Engineer: The target is a thioredoxin domain-containing protein from Shewanella, or possibly one domain of it: MIRRGLMLGLWLFAGSLTAAPLLTAQSLDARAAIMAGQRWVSICWSLDCPACIRELGELKSLLPQIDRERLLLINTDADADREQEQEQLLAQLGLTALPQLSFADGQEQQGRFLLDPSWYGELPRTFFIDESGNWKGKSGLVEQQWLRQWLTQDEASKQTAQQ

The starting binder is a nanobody: QVQLVESGGGLVQPRGSLRLSCAASGFTEDFLLMSWYRQAPGKEREMVSTILSAGVPINYSDSVKGRFTISRDNAKNTVYLHMNSLKPEDTAVYYCNALYPSGDPWGQGTQVTVSS

The two are predicted to dock like this:
């Protein structure tokens, strides 16, 4: 039965918002709850990190092979004045539909500590989150094959209804 | 095999202007982004500015904001660095670097010297 609220759904067609939601304890917990019981990845990046941008540019070829909801992009610029450039970069790379969070303006250290108190903020930084919600961080570039293997390993034996 | 060739460097007086060019050849795809870097004597190489393939500048170092402009010629595979209000501190070898899906080539560099 279709609810009458579907007529209000037209308000949601403005889903091309330019600003990513802020990283907070609440938004991070909400994301983790959505991913509960599944493997997922969060990828930290900055406009000032060319290696991050290279890594992001490689993701587009991976997207057809994985559940996109399992990739969270976390911008670490902590600079509200650069939101348009962040969105334009992700648009060029074909990544605007991925889940996204951004460090609040001026709060780079607080954002780092929320993700991993032992992380010094070096980029590129990727967090691998297992089915139990344990985070393991890796600094430096992560090869596309490792991301794919991590994100699809629990899917390997999954029996899905034929489409 | 992608090749980048810088040109336009030279000797210039303070407050002068130069336009550097980075011409790209030998590839079948467009770059994801292109950057200008510079390396002054005794210093590490540093980023100057970055542009997306769509011609959108996304970064300028603080030391060049308001003086340098990065741009792309839509009719050519060429990215420019327009340098105005040059200072002796801008003296360096300027390199272009491109990020392609297939690699990240560097040019050989072009010398810019601003007399003191």
């Amino acid at each position: 039965m279709i609810r009458r609220g579907l007529m209000l759904g037209l308000w949601l067609f403005a889903g091309s918002l330019t600003a990513a939601p802020l990283l907070t304890a609440q938004s991070l917990d909400a994301r983790a709850a959505i991913m509960a019981g599944q493997r997922w990845v969060s990828i930290c990046w900055s406009l000032d990190c060319p290696a991050c941008i290279r890594e992001l540019g490689e993701l587009k070829s991976l997207l057809p092979q994985i559940d996109r909801e399992r990739l969270l992009l976390i911008n670490t610029d902590a600079d509200a004045d650069r939101e348009q450039e962040q969105e334009q970069l992700l648009a060029q790379l074909g990544l605007t539909a991925l889940p996204q969070l951004s460090f609040a303006d001026g709060q780079e250290q607080q954002g780092r500590f929320l993700l991993d108190p032992s992380w010094y903020g070096e980029l590129p930084r990727t967090f691998f989150i297992d089915e139990s919600g344990n985070w393991k961080g890796k600094s430096g570039l992560v090869e596309q094959q490792w991301l794919r293997q991590w994100l699809t390993q629990d899917e390997a034996s999954k029996q899905t209804a034929q489409q | 095999q992608v090749q980048l060739v810088e040109s336009g460097g030279g000797l210039v007086q303070p407050r002068g202007s130069l336009r550097l060019s980075c011409a790209a050849s030998g590839f079948t795809e467009d770059f994801l982004l292109m950057s200008w870097y510079r390396q002054a004597p005794g210093k590490e190489r540093e980023m100057v500015s970055t542009i997306l393939s769509a011609g959108v500048p996304i970064n300028y170092s603080d030391s060049v904001k308001g003086r340098f402009t990065i741009s792309r010629d839509n009719a050519k595979n060429t990215v420019y660095l327009h340098m105005n209000s040059l200072k002796p501190e801008d003296t360096a070898v300027y390199y272009c670097n491109a990020l392609y899906p297939s690699g990240d080539p560097w040019g050989q560099g072009t010398q810019v010297t601003v007399s003191s």

With each chain numbered sequentially, not by an antibody scheme, which site are we discussing?

Analyst: A mostly helical surface. The target's helices supply P50, I53, R54, G57, E58, Q84, E85, Q88, L89, Q92 and L93, and its loops add L47, D48 and R82. Every structure and binding effect here is computed, not measured.

Engineer: The first candidate is A54Y in the binder's CDR2. The starting design has no reliable pose, so the alanine has no known partners. Would tyrosine make it hold the target more firmly?

Analyst: No, less firmly, by prediction. The pose stays uncertain, so no contacts explain the loss. The starting design remains the current lead.

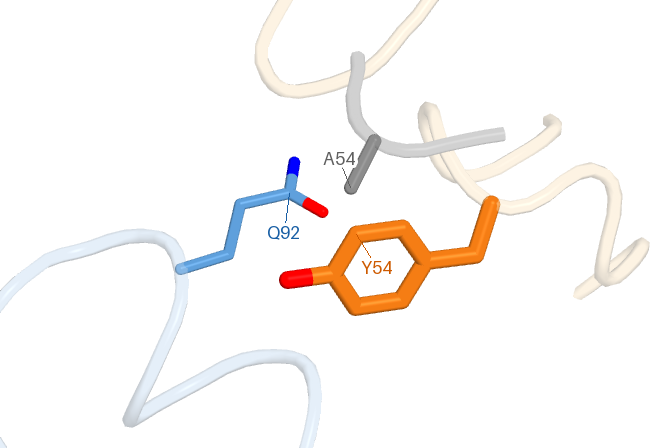
Binder replacement A54Y near target Q92, with the old side chain gray, the new one orange and target residues blue. Only one of the repeated predictions is pictured each time, with dashes for its possible hydrogen bonds; some don't hold up in repeat predictions, and the text doesn't count them.

Engineer: I58V trims a carbon from another CDR2 residue whose contacts are undefined. Is the binder improved?

Analyst: It appears not; predicted binding worsens. Again there is no trustworthy pose to interpret, and I58 stays.

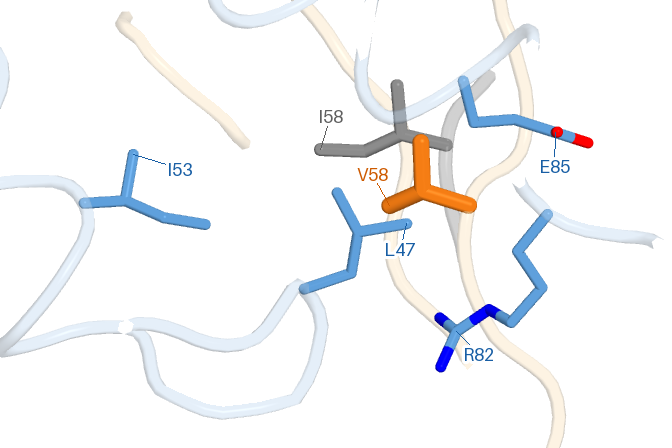
Binder replacement I58V with target L47, I53, R82 and E85.

Engineer: CDR2's V56 also has no established partners. How does V56Y look for binding?

Analyst: Promising: modelled binding improves, and a credible pose emerges. The tyrosine hydrogen-bonds to target Q84 and rests against E85 and Q88. Its reach along that polar helix may help settle the pose at this stage. This becomes the current lead.

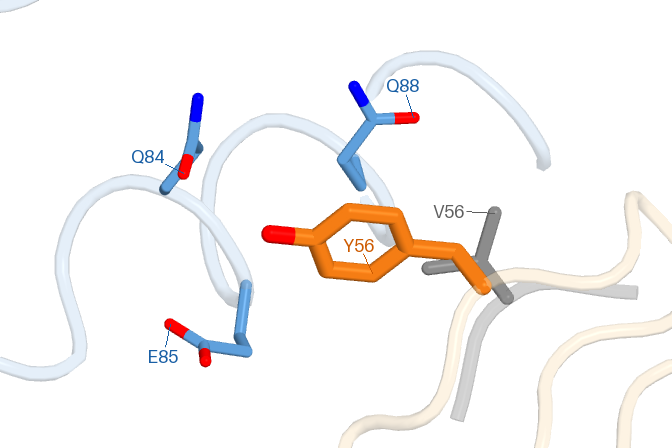
Binder replacement V56Y with target Q84, E85 and Q88.

Engineer: In CDR3, Y100 only grazes target R54. Does Y100L leave binding unchanged?

Analyst: No, predicted binding goes up. L100 makes a backbone hydrogen bond to target R54, and binder L32 gains packing against target I53 and R54. Since that bond involves the backbone, the smaller side chain probably helps indirectly, by letting the loops sit closer. Y100L joins V56Y in the current lead.

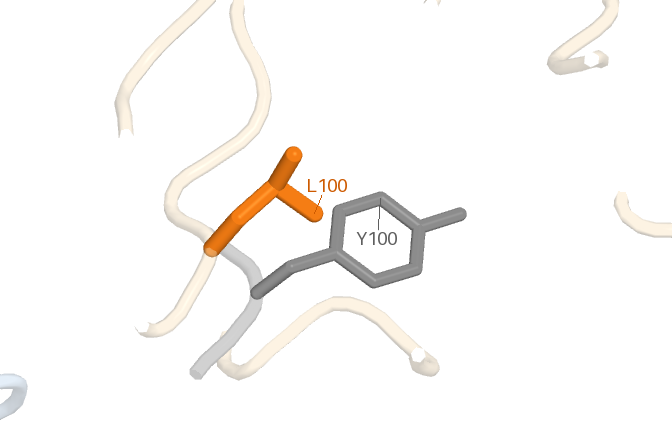
Binder replacement Y100L, with no target residue near enough to be drawn.

Engineer: That L32, in CDR1, lies against target I53 and R54 and has a backbone hydrogen bond to Q92. True or false: L32V makes a weaker binder.

Analyst: True, it is predicted to be much weaker, and the pose becomes unreliable. Valine is shorter and branches nearer the backbone, so it may fail to reach the nonpolar surface of I53 and the stem of R54. L32 stays.

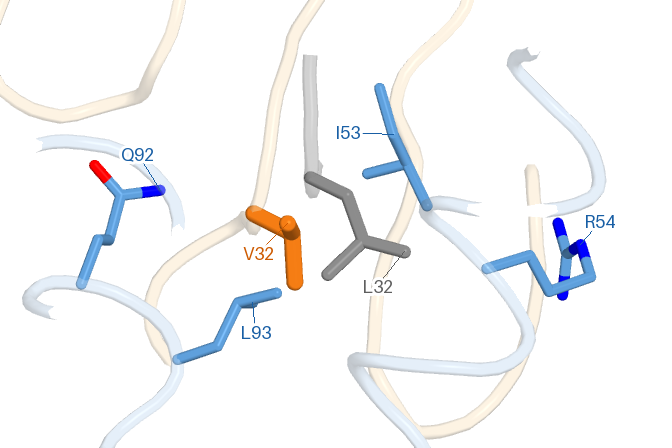
Binder replacement L32V with target I53, R54, Q92 and L93.

Engineer: In the current lead, binder Y56 rests on target Q88. Would Y56H give a firmer hold?

Analyst: No, the expected hold is less firm. Histidine still lies against Q88, so the contacts don't account for the decline. Tyrosine stays.

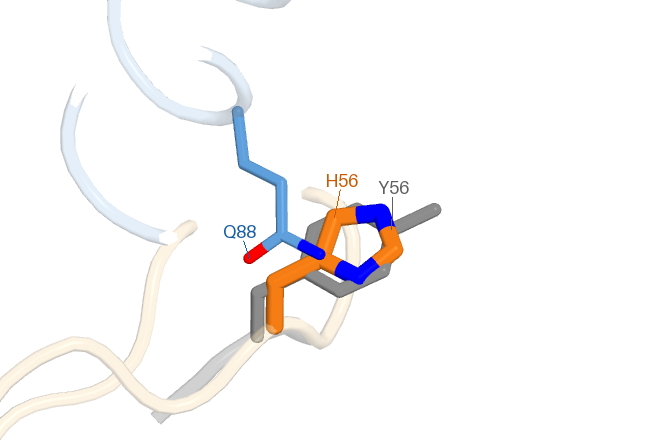
Binder replacement Y56H with target Q88.

Engineer: CDR3's D104 makes only marginal contact with target R54. Is the binder improved by D104K?

Analyst: It appears not; computed binding worsens sharply, with no dependable pose left. Putting a positive charge in place of a negative one beside an arginine plausibly causes repulsion, which can act without close contact. D104 is kept.

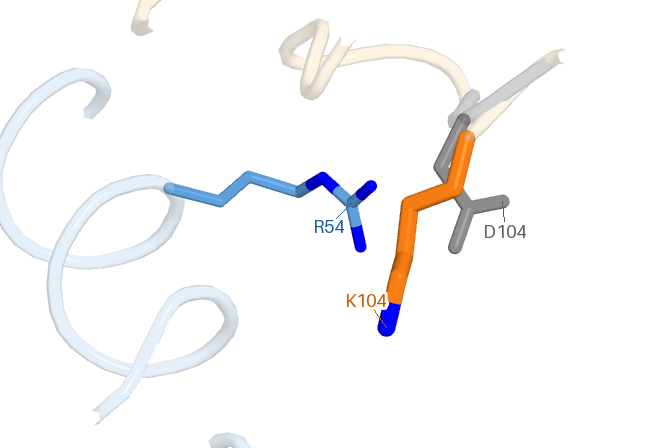
Binder replacement D104K, overlaid on the earlier design's pose, with target R54.

Engineer: Binder I58 now packs against target E85 and has a backbone hydrogen bond to R82. How does I58K look?

Analyst: Poor; predicted binding deteriorates greatly, and the model no longer settles on a pose. Lysine might seem a natural partner for E85, but R82 is nearby too. Given the valine result, the position probably depends on isoleucine's particular nonpolar shape. The current lead stands.

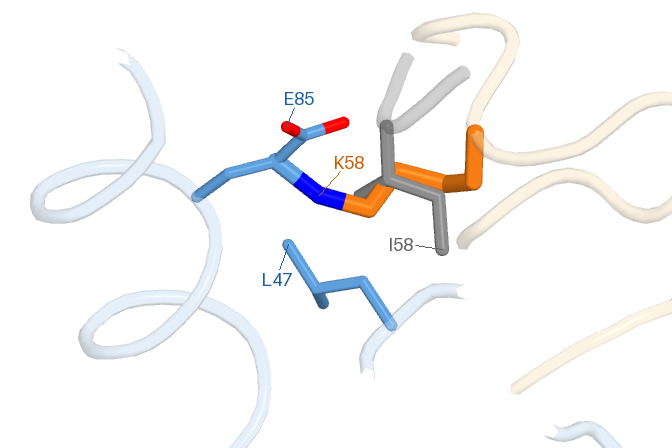
Binder replacement I58K with target L47 and E85.

Engineer: P101 in CDR3 just brushes target R54 and E58. Does P101L leave binding unchanged?

Analyst: No, modelled binding goes up. Leucine settles against target G57 and E58. A glycine leaves an open patch on a helix, which a longer nonpolar side chain can cover, and removing proline may also free the loop. The current lead is now V56Y/Y100L/P101L.

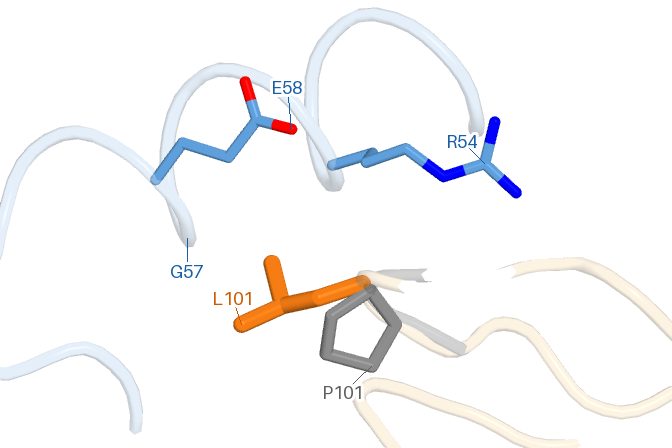
Binder replacement P101L with target R54, G57 and E58.

Engineer: Here binder Y56 hydrogen-bonds to target Q84 and contacts Q84, E85 and Q88. True or false: going back with Y56V weakens binding.

Analyst: False; predicted binding barely shifts, although valine keeps only the Q88 contact. Perhaps the two CDR3 replacements now steady the pose enough that tyrosine's earlier advantage fades. The current lead keeps Y56.

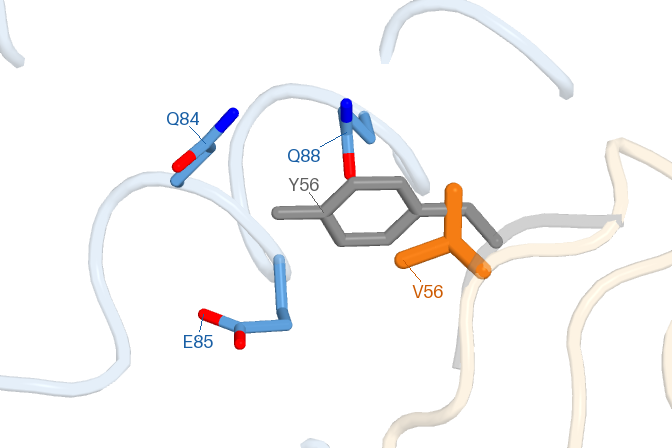
Binder replacement Y56V with target Q84, E85 and Q88.

Engineer: Binder D104 is still at the fringe of target R54. Would D104E hold the target more firmly?

Analyst: No, about as firmly as before, by prediction. The longer acid forms a salt bridge with R54, and binder L99 gains contact with that arginine too. The cost of ordering and desolvating the charged pair may cancel the benefit. Both acids are tolerated where lysine is not, which suggests charge matters more than length. D104 stays.

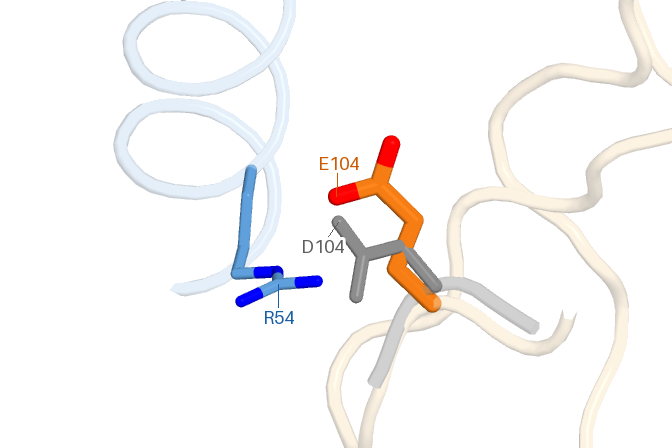
Binder replacement D104E with target R54.

Engineer: Y56W puts a larger ring where the binder's tyrosine bonds to target Q84 and lies along Q84, E85 and Q88. Is that an improvement?

Analyst: It appears not; predicted binding is far worse, and the pose shifts. Tryptophan contacts target E85 and Q88 and makes a backbone hydrogen bond to Q92. Binder M47 and N59 gain packing on target P50, and binder P57 on target L89. But binder L32 loses its contacts with target I53, R54 and Q92. The bulky ring seems to force an arrangement that sacrifices this anchor, so Y56 remains.

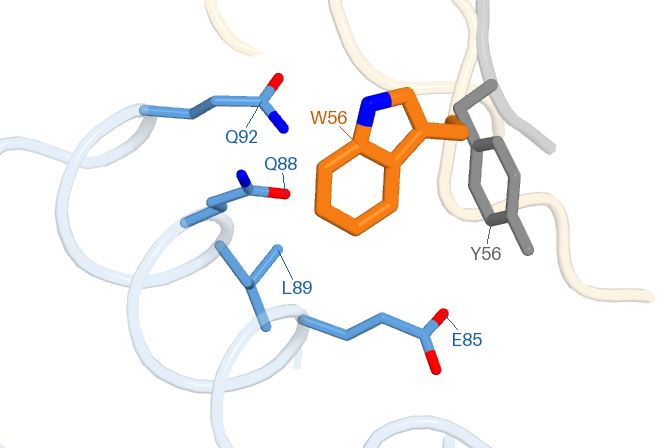
Binder replacement Y56W, with the old binder overlaid on the new pose, beside target E85, Q88, L89 and Q92.

Engineer: CDR2's L52 nestles against target Q88, L89 and Q92. How does L52Q look for binding?

Analyst: Poor; computed binding drops steeply. Glutamine hydrogen-bonds to the backbone of target E85 and L89 and still touches L89, but the packing on Q88 and Q92 goes, as does binder Y56's contact with E85. A helix backbone already has hydrogen-bond partners, so the new bonds probably repay little of the lost nonpolar fit. L52 is retained.

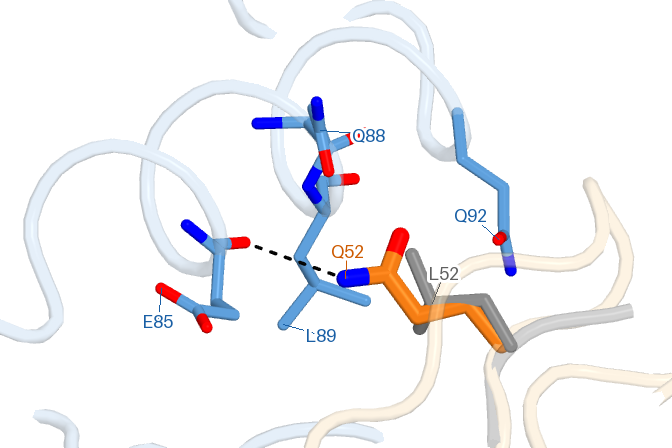
Binder replacement L52Q with target E85, Q88, L89 and Q92.

Engineer: Binder I58 sits against target L47 and E85, with its backbone bonded to R82. Does I58Y leave binding unchanged?

Analyst: No, predicted binding goes down a long way. Tyrosine keeps both packing partners but loses the R82 bond, and binder G103 loses its backbone hydrogen bond to target R54. The ring may be too large to seat without disturbing distant contacts. Smaller, charged and larger side chains all fare worse here, so I58 stays.

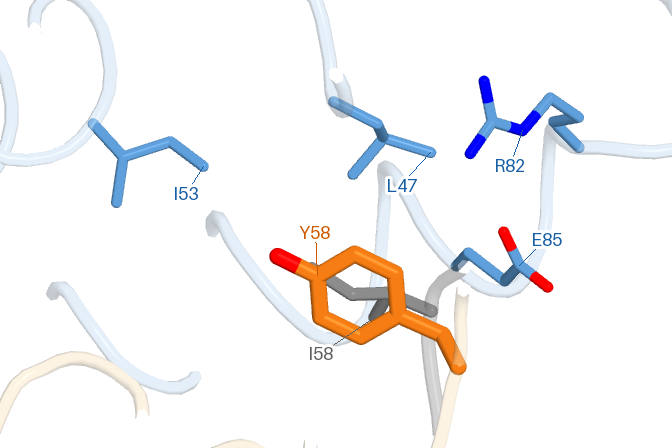
Binder replacement I58Y with target L47, I53, R82 and E85.

Engineer: S102 in CDR3 has no consistent contact with the target. True or false: S102R makes a weaker binder.

Analyst: False, it is predicted to bind more strongly. Arginine forms a salt bridge with target E58. It likely helps by reaching an acid that serine cannot, with no existing contact to give up. S102R enters the current lead.

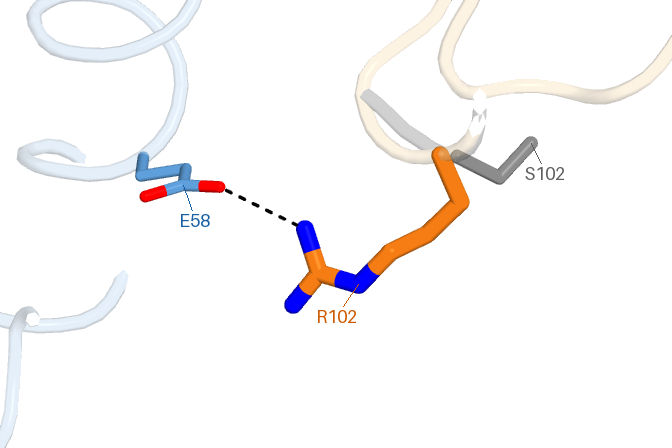
Binder replacement S102R with target E58.

Engineer: CDR1's L33 packs against target I53. Would L33R give a firmer hold?

Analyst: No, a much weaker one is expected. Arginine hydrogen-bonds to the backbone of target L47 and contacts P50 and I53, while binder N59 loses its hydrogen bond to target R82. That lost bond and a charge lodged among nonpolar residues probably outweigh the additions. L33 stays.

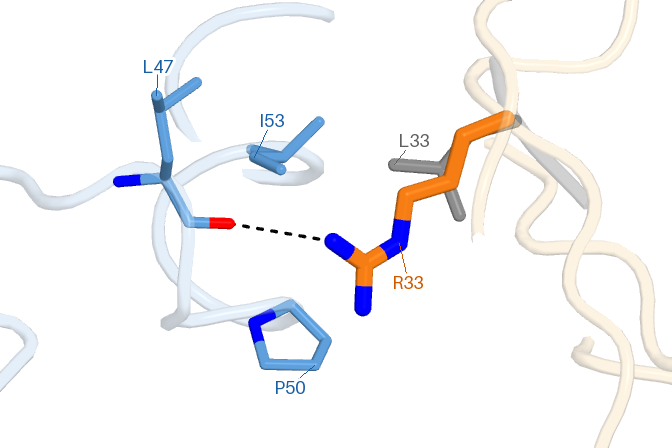
Binder replacement L33R with target L47, P50 and I53.

Engineer: CDR2's S53 hydrogen-bonds to target Q92 through both backbone and side chain. Is the binder improved by S53D?

Analyst: It appears not; modelled binding worsens severely, and no reliable pose remains. Aspartate is larger, charged and unable to donate a hydrogen bond as serine's hydroxyl does, any of which could spoil the close pairing with Q92. S53 is kept.

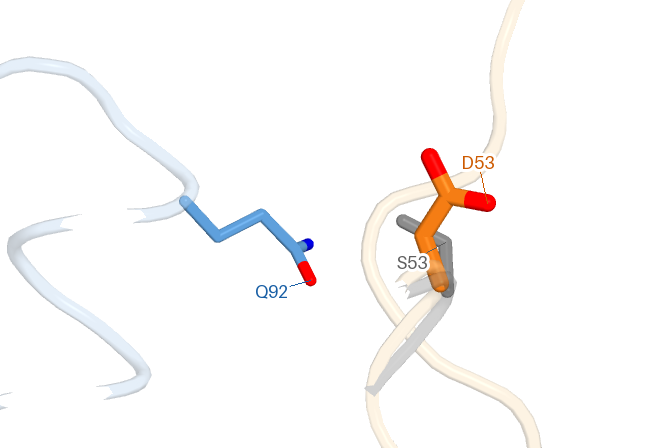
Binder replacement S53D, overlaid on the earlier design's pose, with target Q92.

Engineer: Which design comes out best overall?

Analyst: V56Y/Y100L/P101L/S102R, which has a confidently modelled interface and far better predicted binding than the start. Its sequence is: QVQLVESGGGLVQPRGSLRLSCAASGFTEDFLLMSWYRQAPGKEREMVSTILSAGYPINYSDSVKGRFTISRDNAKNTVYLHMNSLKPEDTAVYYCNALLLRGDPWGQGTQVTVSS

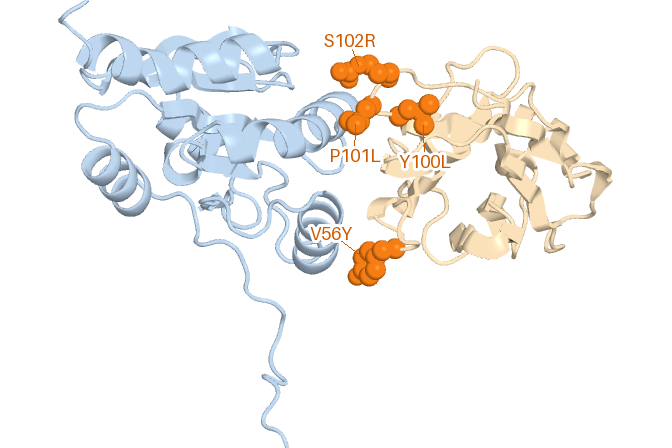
The whole final complex, target pale blue and binder pale orange, with side chains that differ from the start as orange spheres.

Engineer: What does this target want from a binder?

Analyst: The predictions favor closely fitting aliphatic side chains: binder L32 on target R54, L33 on I53, L52 on Q88, L89 and Q92, and binder I58 on target E85. Binder L99 also covers target P50 and I53, though no replacement tests it.

Around these, they favor a hydrogen-bond network. Target Q92 engages the small serine at binder position 53 and the backbone at 32, 53 and 54. Target R82 engages binder I58's backbone and N59, which also bonds to target L47's backbone. Target R54 engages the binder's backbone at 100 and 103.

In CDR3, they favor leucine at 100, leucine at 101 over target G57, arginine at 102 facing target E58, and either acid at 104. Binder position 56 takes tyrosine, with valine about equal once leucines occupy 100 and 101.

On the binder, they argue against shortening L32 or I58, polar or charged replacements at 33, 52 and 58, aspartate at 53 and lysine at 104. They also disfavor histidine or tryptophan at 56, tyrosine at 58 and, judged only in the starting design, tyrosine at 54. New contacts are seldom expected to pay when they cost existing ones.